# Changing a nanobody's interface with bacterial thioredoxin

The target is a bacterial thioredoxin, from a family of small redox proteins. The site combines a hydrophobic helical surface with an exposed strand edge and charged loops.

Target sequence: MMQAISETDFDEMLHRSEGLVLVDFWADWCGPCSSVGPVLEELAPSYEGQVDFYKVDADKNQQLMRAFGVKSIPTVLLLKPREGGADVVGQLVGSSPMPTYRALIERALNPPPTLMQRFLGLFGSRS

Starting nanobody: QVQLQESGGGLVQAGGSLRLSCTYSGQDRGIESLGWFRQAPGKERETVATIDVGYNIIQYADAVKGRFTISRDNAKDTVYLEMNSLKPEDTAVYYCASEDLENEYDAYQNWGQGTQVTVSS

Backbone model:
Amino acid sequence: MMQAISETDFDEMLHRSEGLVLVDFWADWCGPCSSVGPVLEELAPSYEGQVDFYKVDADKNQQLMRAFGVKSIPTVLLLKPREGGADVVGQLVGSSPMPTYRALIERALNPPPTLMQRFLGLFGSRS
Amino acid sequence: QVQLQESGGGLVQAGGSLRLSCTYSGQDRGIESLGWFRQAPGKERETVATIDVGYNIIQYADAVKGRFTISRDNAKDTVYLEMNSLKPEDTAVYYCASEDLENEYDAYQNWGQGTQVTVSS
């Protein structure tokens, strides 16, 4: 379910993504990392078609670690792909329970409206 | 060795817009990331926006999301900050900075002189 991704296929993955991308940075030596993977695997089916879940081996992908400013693991990032790159729209450092990851994803999929959006929605535009 | 020079600061009314530019030179292919930072009087310097050079990963401070846009023009060795919907609390000296490739994590080593942005009410 959670696919491994590396520096060599990261750009292509971003270009092909139609939704959000969740990335779990982990390593074999990281004790707390062992609790994050299973939680994300249990959560992922609820977001099929909306969020693609990946894992990145921190020991083998130092350039990705630097690109995201990841200094410790486990770290989970939520990305919004754009032409030529991505925006980081969520981050959790350390292990967290499932509701915390769910809330991160839900906020990104359903962001609160801006003041302008609320204004336009309240009055409506007829033209 | 990387040298950075900001421009585009000035005085602007609240709600207005400015575009800051930062030209970088010096060490070829020695830049990991570029960023804009700001320091208001009496406050600590804070991150505004960053862009990773390798993967173009962009991060913004919460206070500027939706209003500011960082971008990079590789042909001109220039990074920009488009600032819209400016507020008086955006008043600060804005600095451009870069992180050297293969150095310490999150350590911005090279800094410009800064450019003043003043937003009047």

Numbering is sequential along each chain, with no antibody scheme. All structures and effects on binding come from a computer model, and none was measured.

At the start, the nanobody's CDR2 loop lay against the target's helical residues F10, L64, A67 and F68, and formed backbone hydrogen bonds with target strand residues A86 and V88. In CDR3, D106 made a salt bridge with target K71.

## Trial 1: Y55→F

Y55→F scored above the starting design and was kept. This CDR2 ring stayed against target F10, L64 and A67, leaving D11 and reaching E7 and Q63. Removing the hydroxyl probably suited the largely hydrophobic patch.

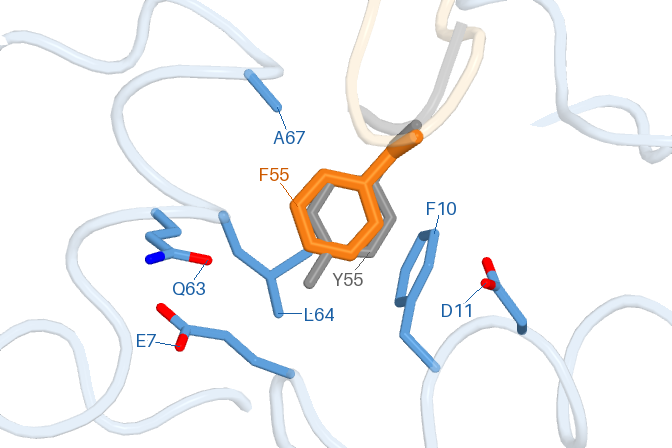
Y55→F with target E7, F10, D11, Q63, L64 and A67 in blue, the old side chain in gray and the new one in orange. Here and below, any dashes link polar atoms that lie close in one sampled model; a bond that most other predictions lack is treated as absent in the text.

## Trial 2: F55→T/I57→N/I58→Y

F55→T/I57→N/I58→Y came out far behind the best design so far in the prediction and was discarded. The model could not place this variant reliably. Polar residues had replaced F55 and I57, which together covered target F10, L64 and F68, while strand-pairing position 58 grew bulkier. No single change can be blamed.

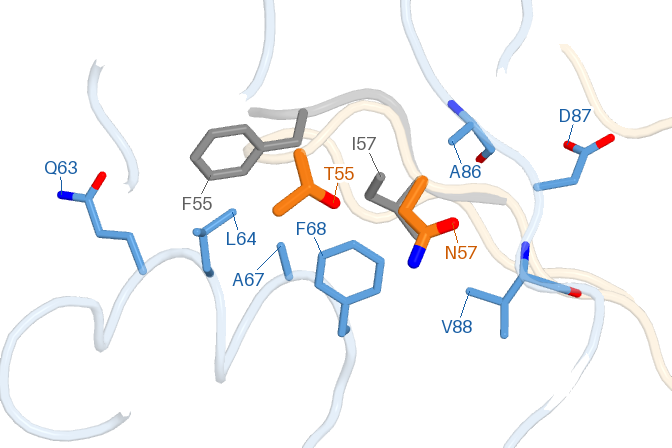
F55→T and I57→N laid onto the earlier pose, near target L64, A67, F68 and V88.

## Trial 3: G54→R

With G54→R, predicted affinity was higher, and the change was carried forward. The CDR2 glycine had no lasting contact, whereas arginine grazed target E7 and Q63. Nanobody I58 also reached target D87. These contacts were modest, but a positive charge may complement the acidic E7 and D11 nearby.

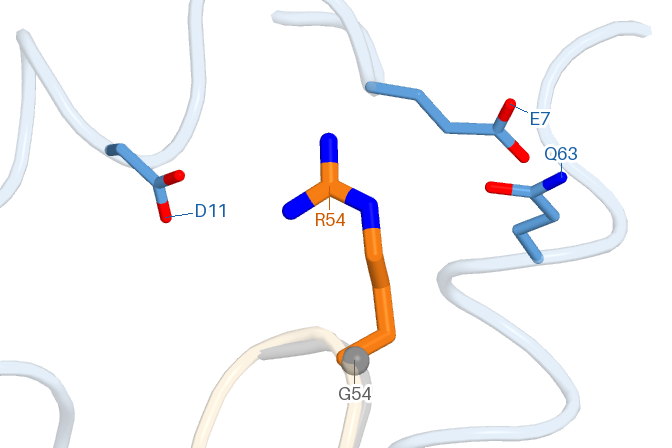
G54→R with target E7, D11 and Q63.

## Trial 4: F55→I

F55→I scored far below the best design so far and was dropped. The ring's contacts with target F10, L64 and A67 gave way to an uncertain placement of the nanobody. Isoleucine is hydrophobic too, so the patch seems to need a broad, flat side chain.

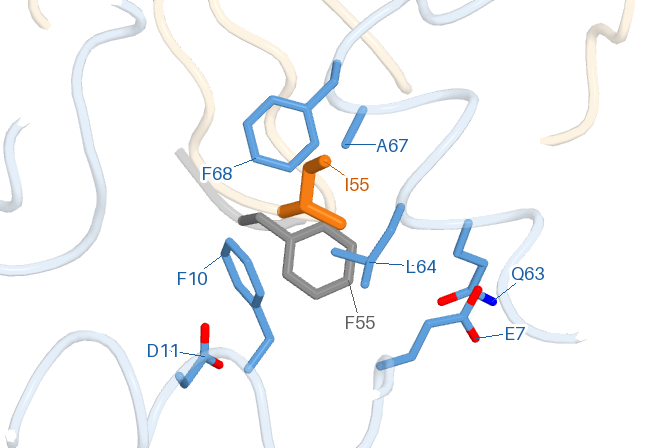
F55→I laid onto the earlier pose, near target F10, L64, A67 and F68.

## Trial 5: I58→R

I58→R came out ahead in the prediction and was adopted. This CDR2 position kept its backbone bonds to target A86 and V88 and its contact with D87, but left R82. A positive side chain beside acidic D87 plausibly explains the gain.

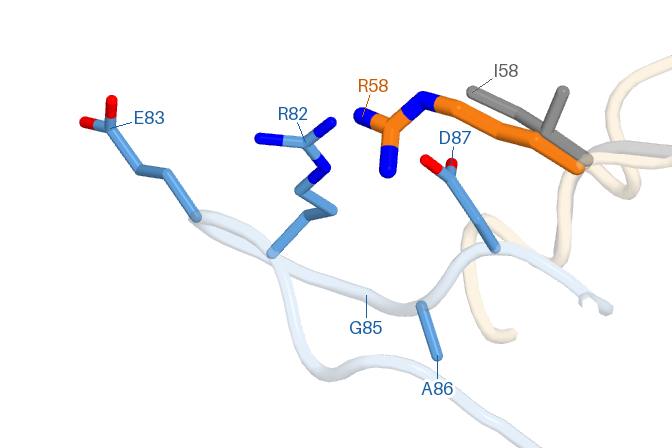
I58→R with target R82, E83, A86 and D87.

## Trial 6: N103→D

N103→D left predicted affinity about the same and was not kept. The CDR3 asparagine had no stable contact, and aspartate only brushed target R66. Opposite charges in such loose contact apparently added little.

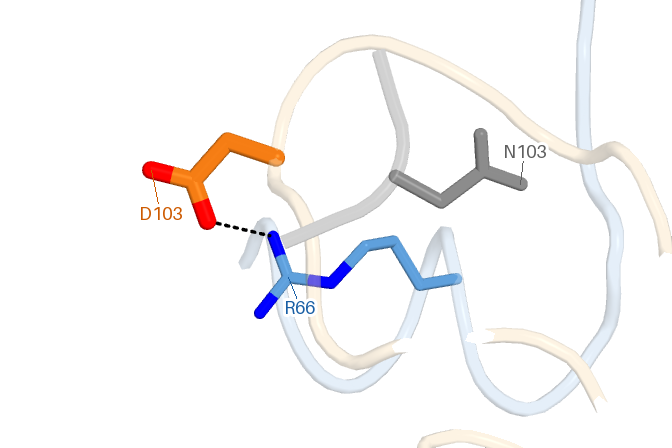
N103→D near target R66, with the old binder laid onto the new pose.

## Trial 7: N103→D/E104→P/D106→M

N103→D/E104→P/D106→M scored higher and became the best design so far. D103 formed a hydrogen bond to target R66 involving the backbone. Position 106 traded its salt bridge with target K71 for methionine's contacts with R66, G69 and K71, whose arginine and lysine stems offer nonpolar surface. Position 104 stayed off the target, though proline may have stiffened CDR3.

Since N103→D alone had been neutral, the gain probably needed at least one of the other changes. The resulting model also showed salt bridges from R54 to target D11 and from R58 to target D87.

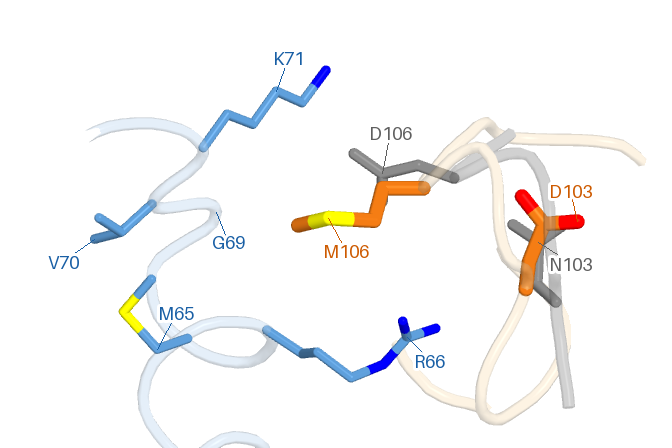
D106→M and N103→D with target R66, G69 and K71.

## Trial 8: D52→A

D52→A scored level with the best design so far, so aspartate stayed. Either residue at this CDR2 position rested against target A67, suggesting that the charge mattered little. New contacts elsewhere, including F55 with target D11 and E102 with target R66, brought no net gain.

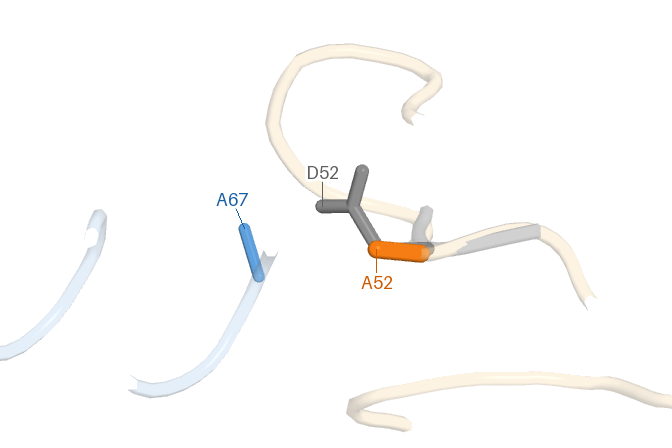
D52→A with target A67.

## Trial 9: S33→I

Predicted affinity was lower with S33→I, which was set aside. The CDR1 serine had stayed clear of the target, and isoleucine just reached target R66. The contacts do not explain the loss, though added bulk may have disturbed neighboring loops.

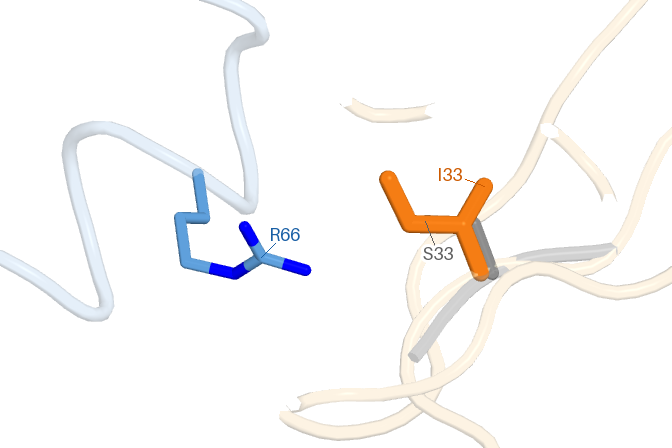
S33→I with target R66.

## Trial 10: D100→L

D100→L fell behind in the prediction and was not retained. Neither side chain held a contact with the target. However, L101 met target R66 while M106 lost target K71, hinting at a shift in CDR3.

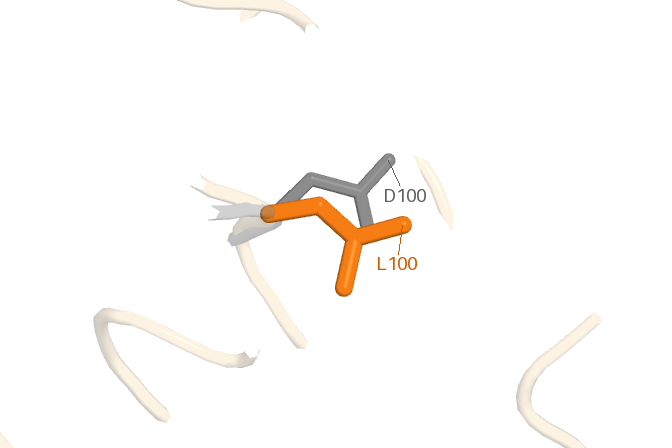
D100→L, with no target residue close enough to draw.

## Trial 11: Y105→F

Y105→F made no real difference to predicted affinity, and tyrosine remained. Both CDR3 rings only skimmed target K71, so the hydroxyl seemed unimportant here. F55 lost contact with target E7 at no evident cost.

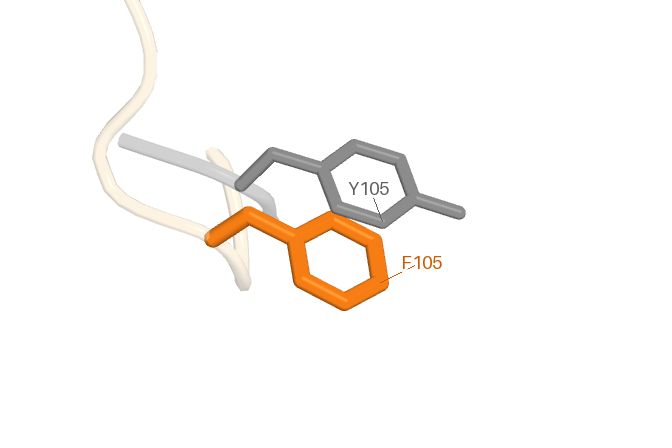
Y105→F, with no target residue close enough to draw.

## Trial 12: S33→I/L101→K/Q109→G

S33→I/L101→K/Q109→G scored below the best design so far and was rejected. None of the original residues had a lasting target contact. I33 and K101 now grazed target R66, G109 stayed away, and M106 lost target K71. Lysine beside arginine could be repulsive, but S33→I had already scored lower alone.

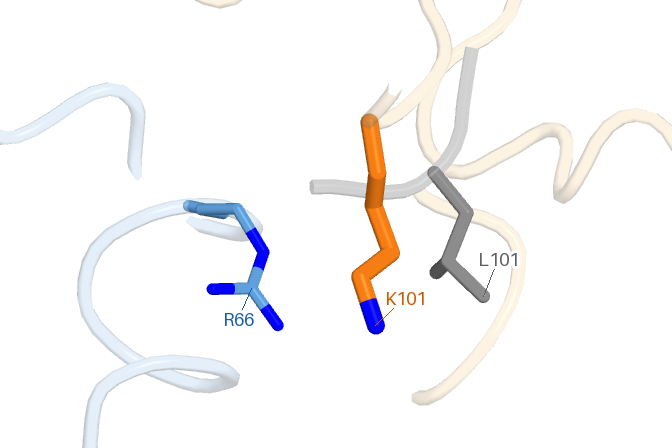
L101→K near target R66, with the old binder laid onto the new pose.

## Trial 13: F55→W/N56→R/R58→S

For F55→W/N56→R/R58→S, predicted affinity was lower, and none of the changes was kept. Tryptophan preserved phenylalanine's contacts, and R56 maintained the hydrogen bonds to target G84 and A86. S58 still paired with the strand but exchanged the salt bridge to target D87 for a hydrogen bond to R82.

R54 also lost its bridge to target D11 and bonded to Q63, while Y60 bonded to target D87. The lost charge pairs may explain the decline, though the changes cannot be separated.

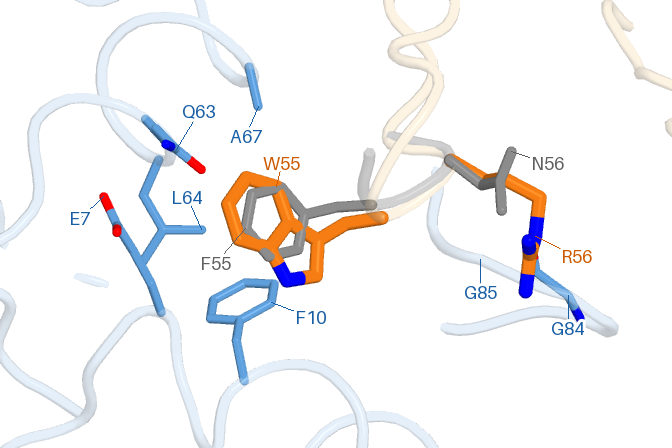
F55→W and N56→R with target F10, L64, A67, G84 and G85.

## Trial 14: Q109→G

Q109→G on its own came out behind in the prediction and was dropped. Neither residue engaged the target, so contacts offer no explanation. Glycine may have loosened the end of CDR3.

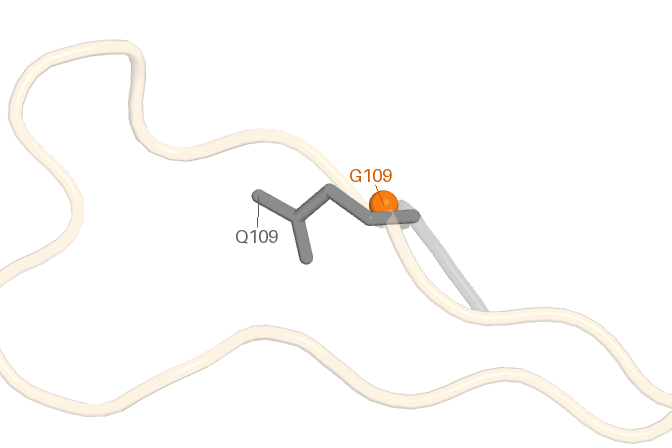
Q109→G, with no target residue close enough to draw.

## Trial 15: D28→I

D28→I scored below the best design so far, and aspartate was retained. This CDR1 position stayed off the target in both models, yet M106 lost target K71. Any effect was presumably indirect.

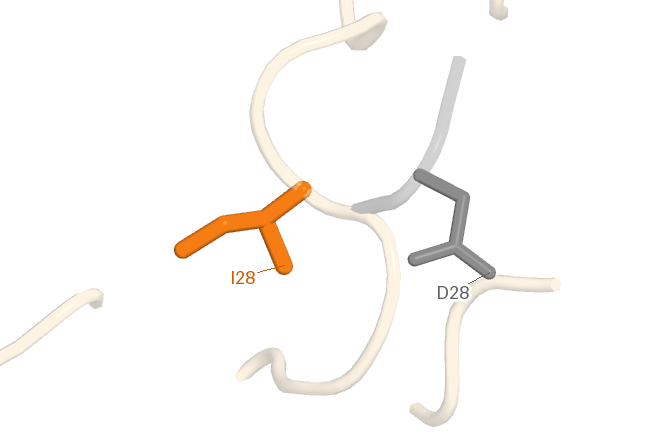
D28→I, with the old binder laid onto the new pose and no target residue close enough to draw.

## Trial 16: E99→D

E99→D lowered predicted affinity and was discarded. The CDR3 glutamate had lightly touched target R66, which the shorter aspartate no longer reached. N56 gained contact with target G84, but E32 lost its packing against target R66 and M106 lost K71. With charge conserved, side-chain length probably helped organize this region.

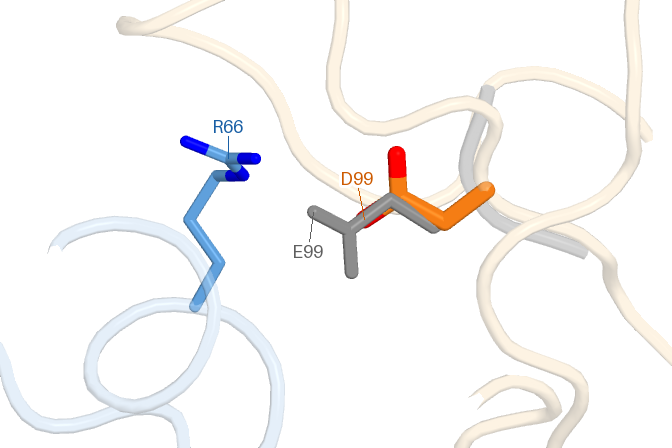
E99→D with target R66.

## Trial 17: F55→Q

With F55→Q, predicted affinity was far lower, so phenylalanine stayed. The model found no dependable binding arrangement. Flexible, polar glutamine presumably could not replace the ring over target F10, L64 and A67, consistent with the threonine and isoleucine variants.

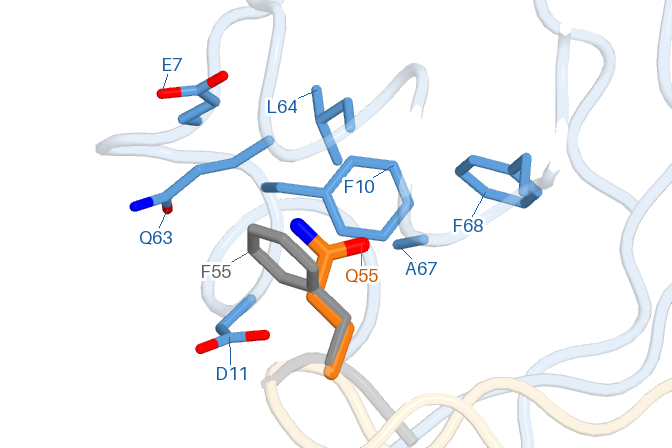
F55→Q laid onto the earlier pose, near target F10, L64, A67 and F68.

## Trial 18: R58→L

R58→L came out far behind in the prediction and was rejected. Leucine kept the backbone bonds to target A86 and V88 and still touched D87, but could not form the salt bridge. R54 again left target D11 for a hydrogen bond to Q63. Those losses probably mattered, although they may not explain the whole drop, since uncharged isoleucine had been tolerated in earlier designs.

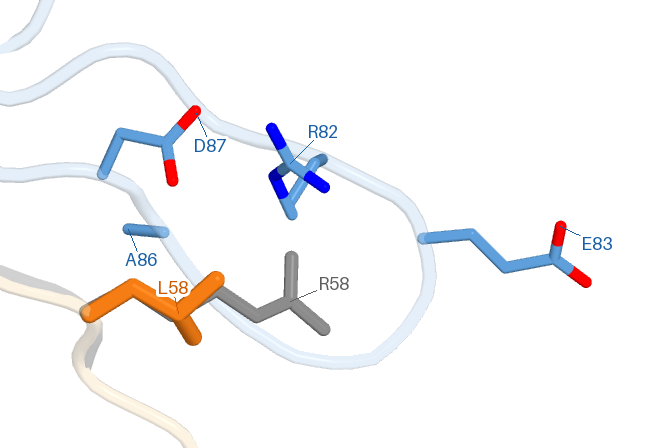
R58→L with target R82, E83, A86 and D87.

## The final design

The best design overall came from trial 7 and carried G54→R/Y55→F/I58→R/N103→D/E104→P/D106→M. It scored far above the start, with a confidently predicted interface.

Final nanobody: QVQLQESGGGLVQAGGSLRLSCTYSGQDRGIESLGWFRQAPGKERETVATIDVRFNIRQYADAVKGRFTISRDNAKDTVYLEMNSLKPEDTAVYYCASEDLEDPYMAYQNWGQGTQVTVSS

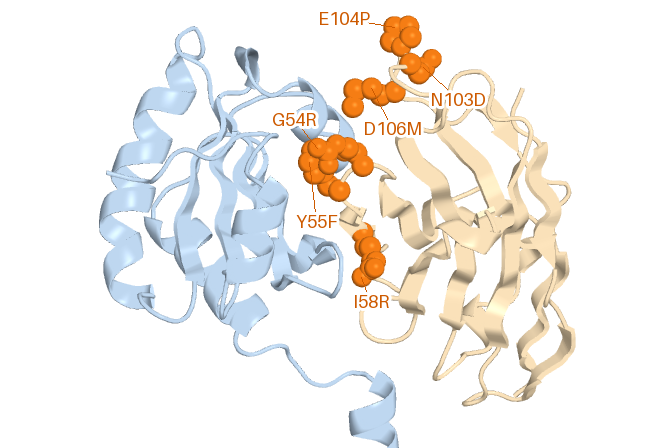
The final complex, with the target in pale blue, the binder in pale orange and side chains that differ from the start as orange spheres.

## What this target wants from a binder

The predictions favor an interface centered on CDR2. Position 55 needs an aromatic ring over target F10, L64 and A67, with phenylalanine preferred to tyrosine and I57 alongside covering target F10 and F68. The backbone at positions 56 and 58 pairs with target A86 and V88. Arginines at 54 and 58 complement target D11 and D87.

Around target R66, G69 and K71, the models favor D103, P104 and M106 as a set, with the nanobody's E32 forming a salt bridge to R66. Positions 52 and 105 tolerated the changes tried.

The predictions argue against a nonaromatic residue at 55, giving up arginine at 58, and shortening E99. They also discourage larger hydrophobic residues at 28, 33 and 100 and glycine at 109, even though these positions had no steady contact with the target.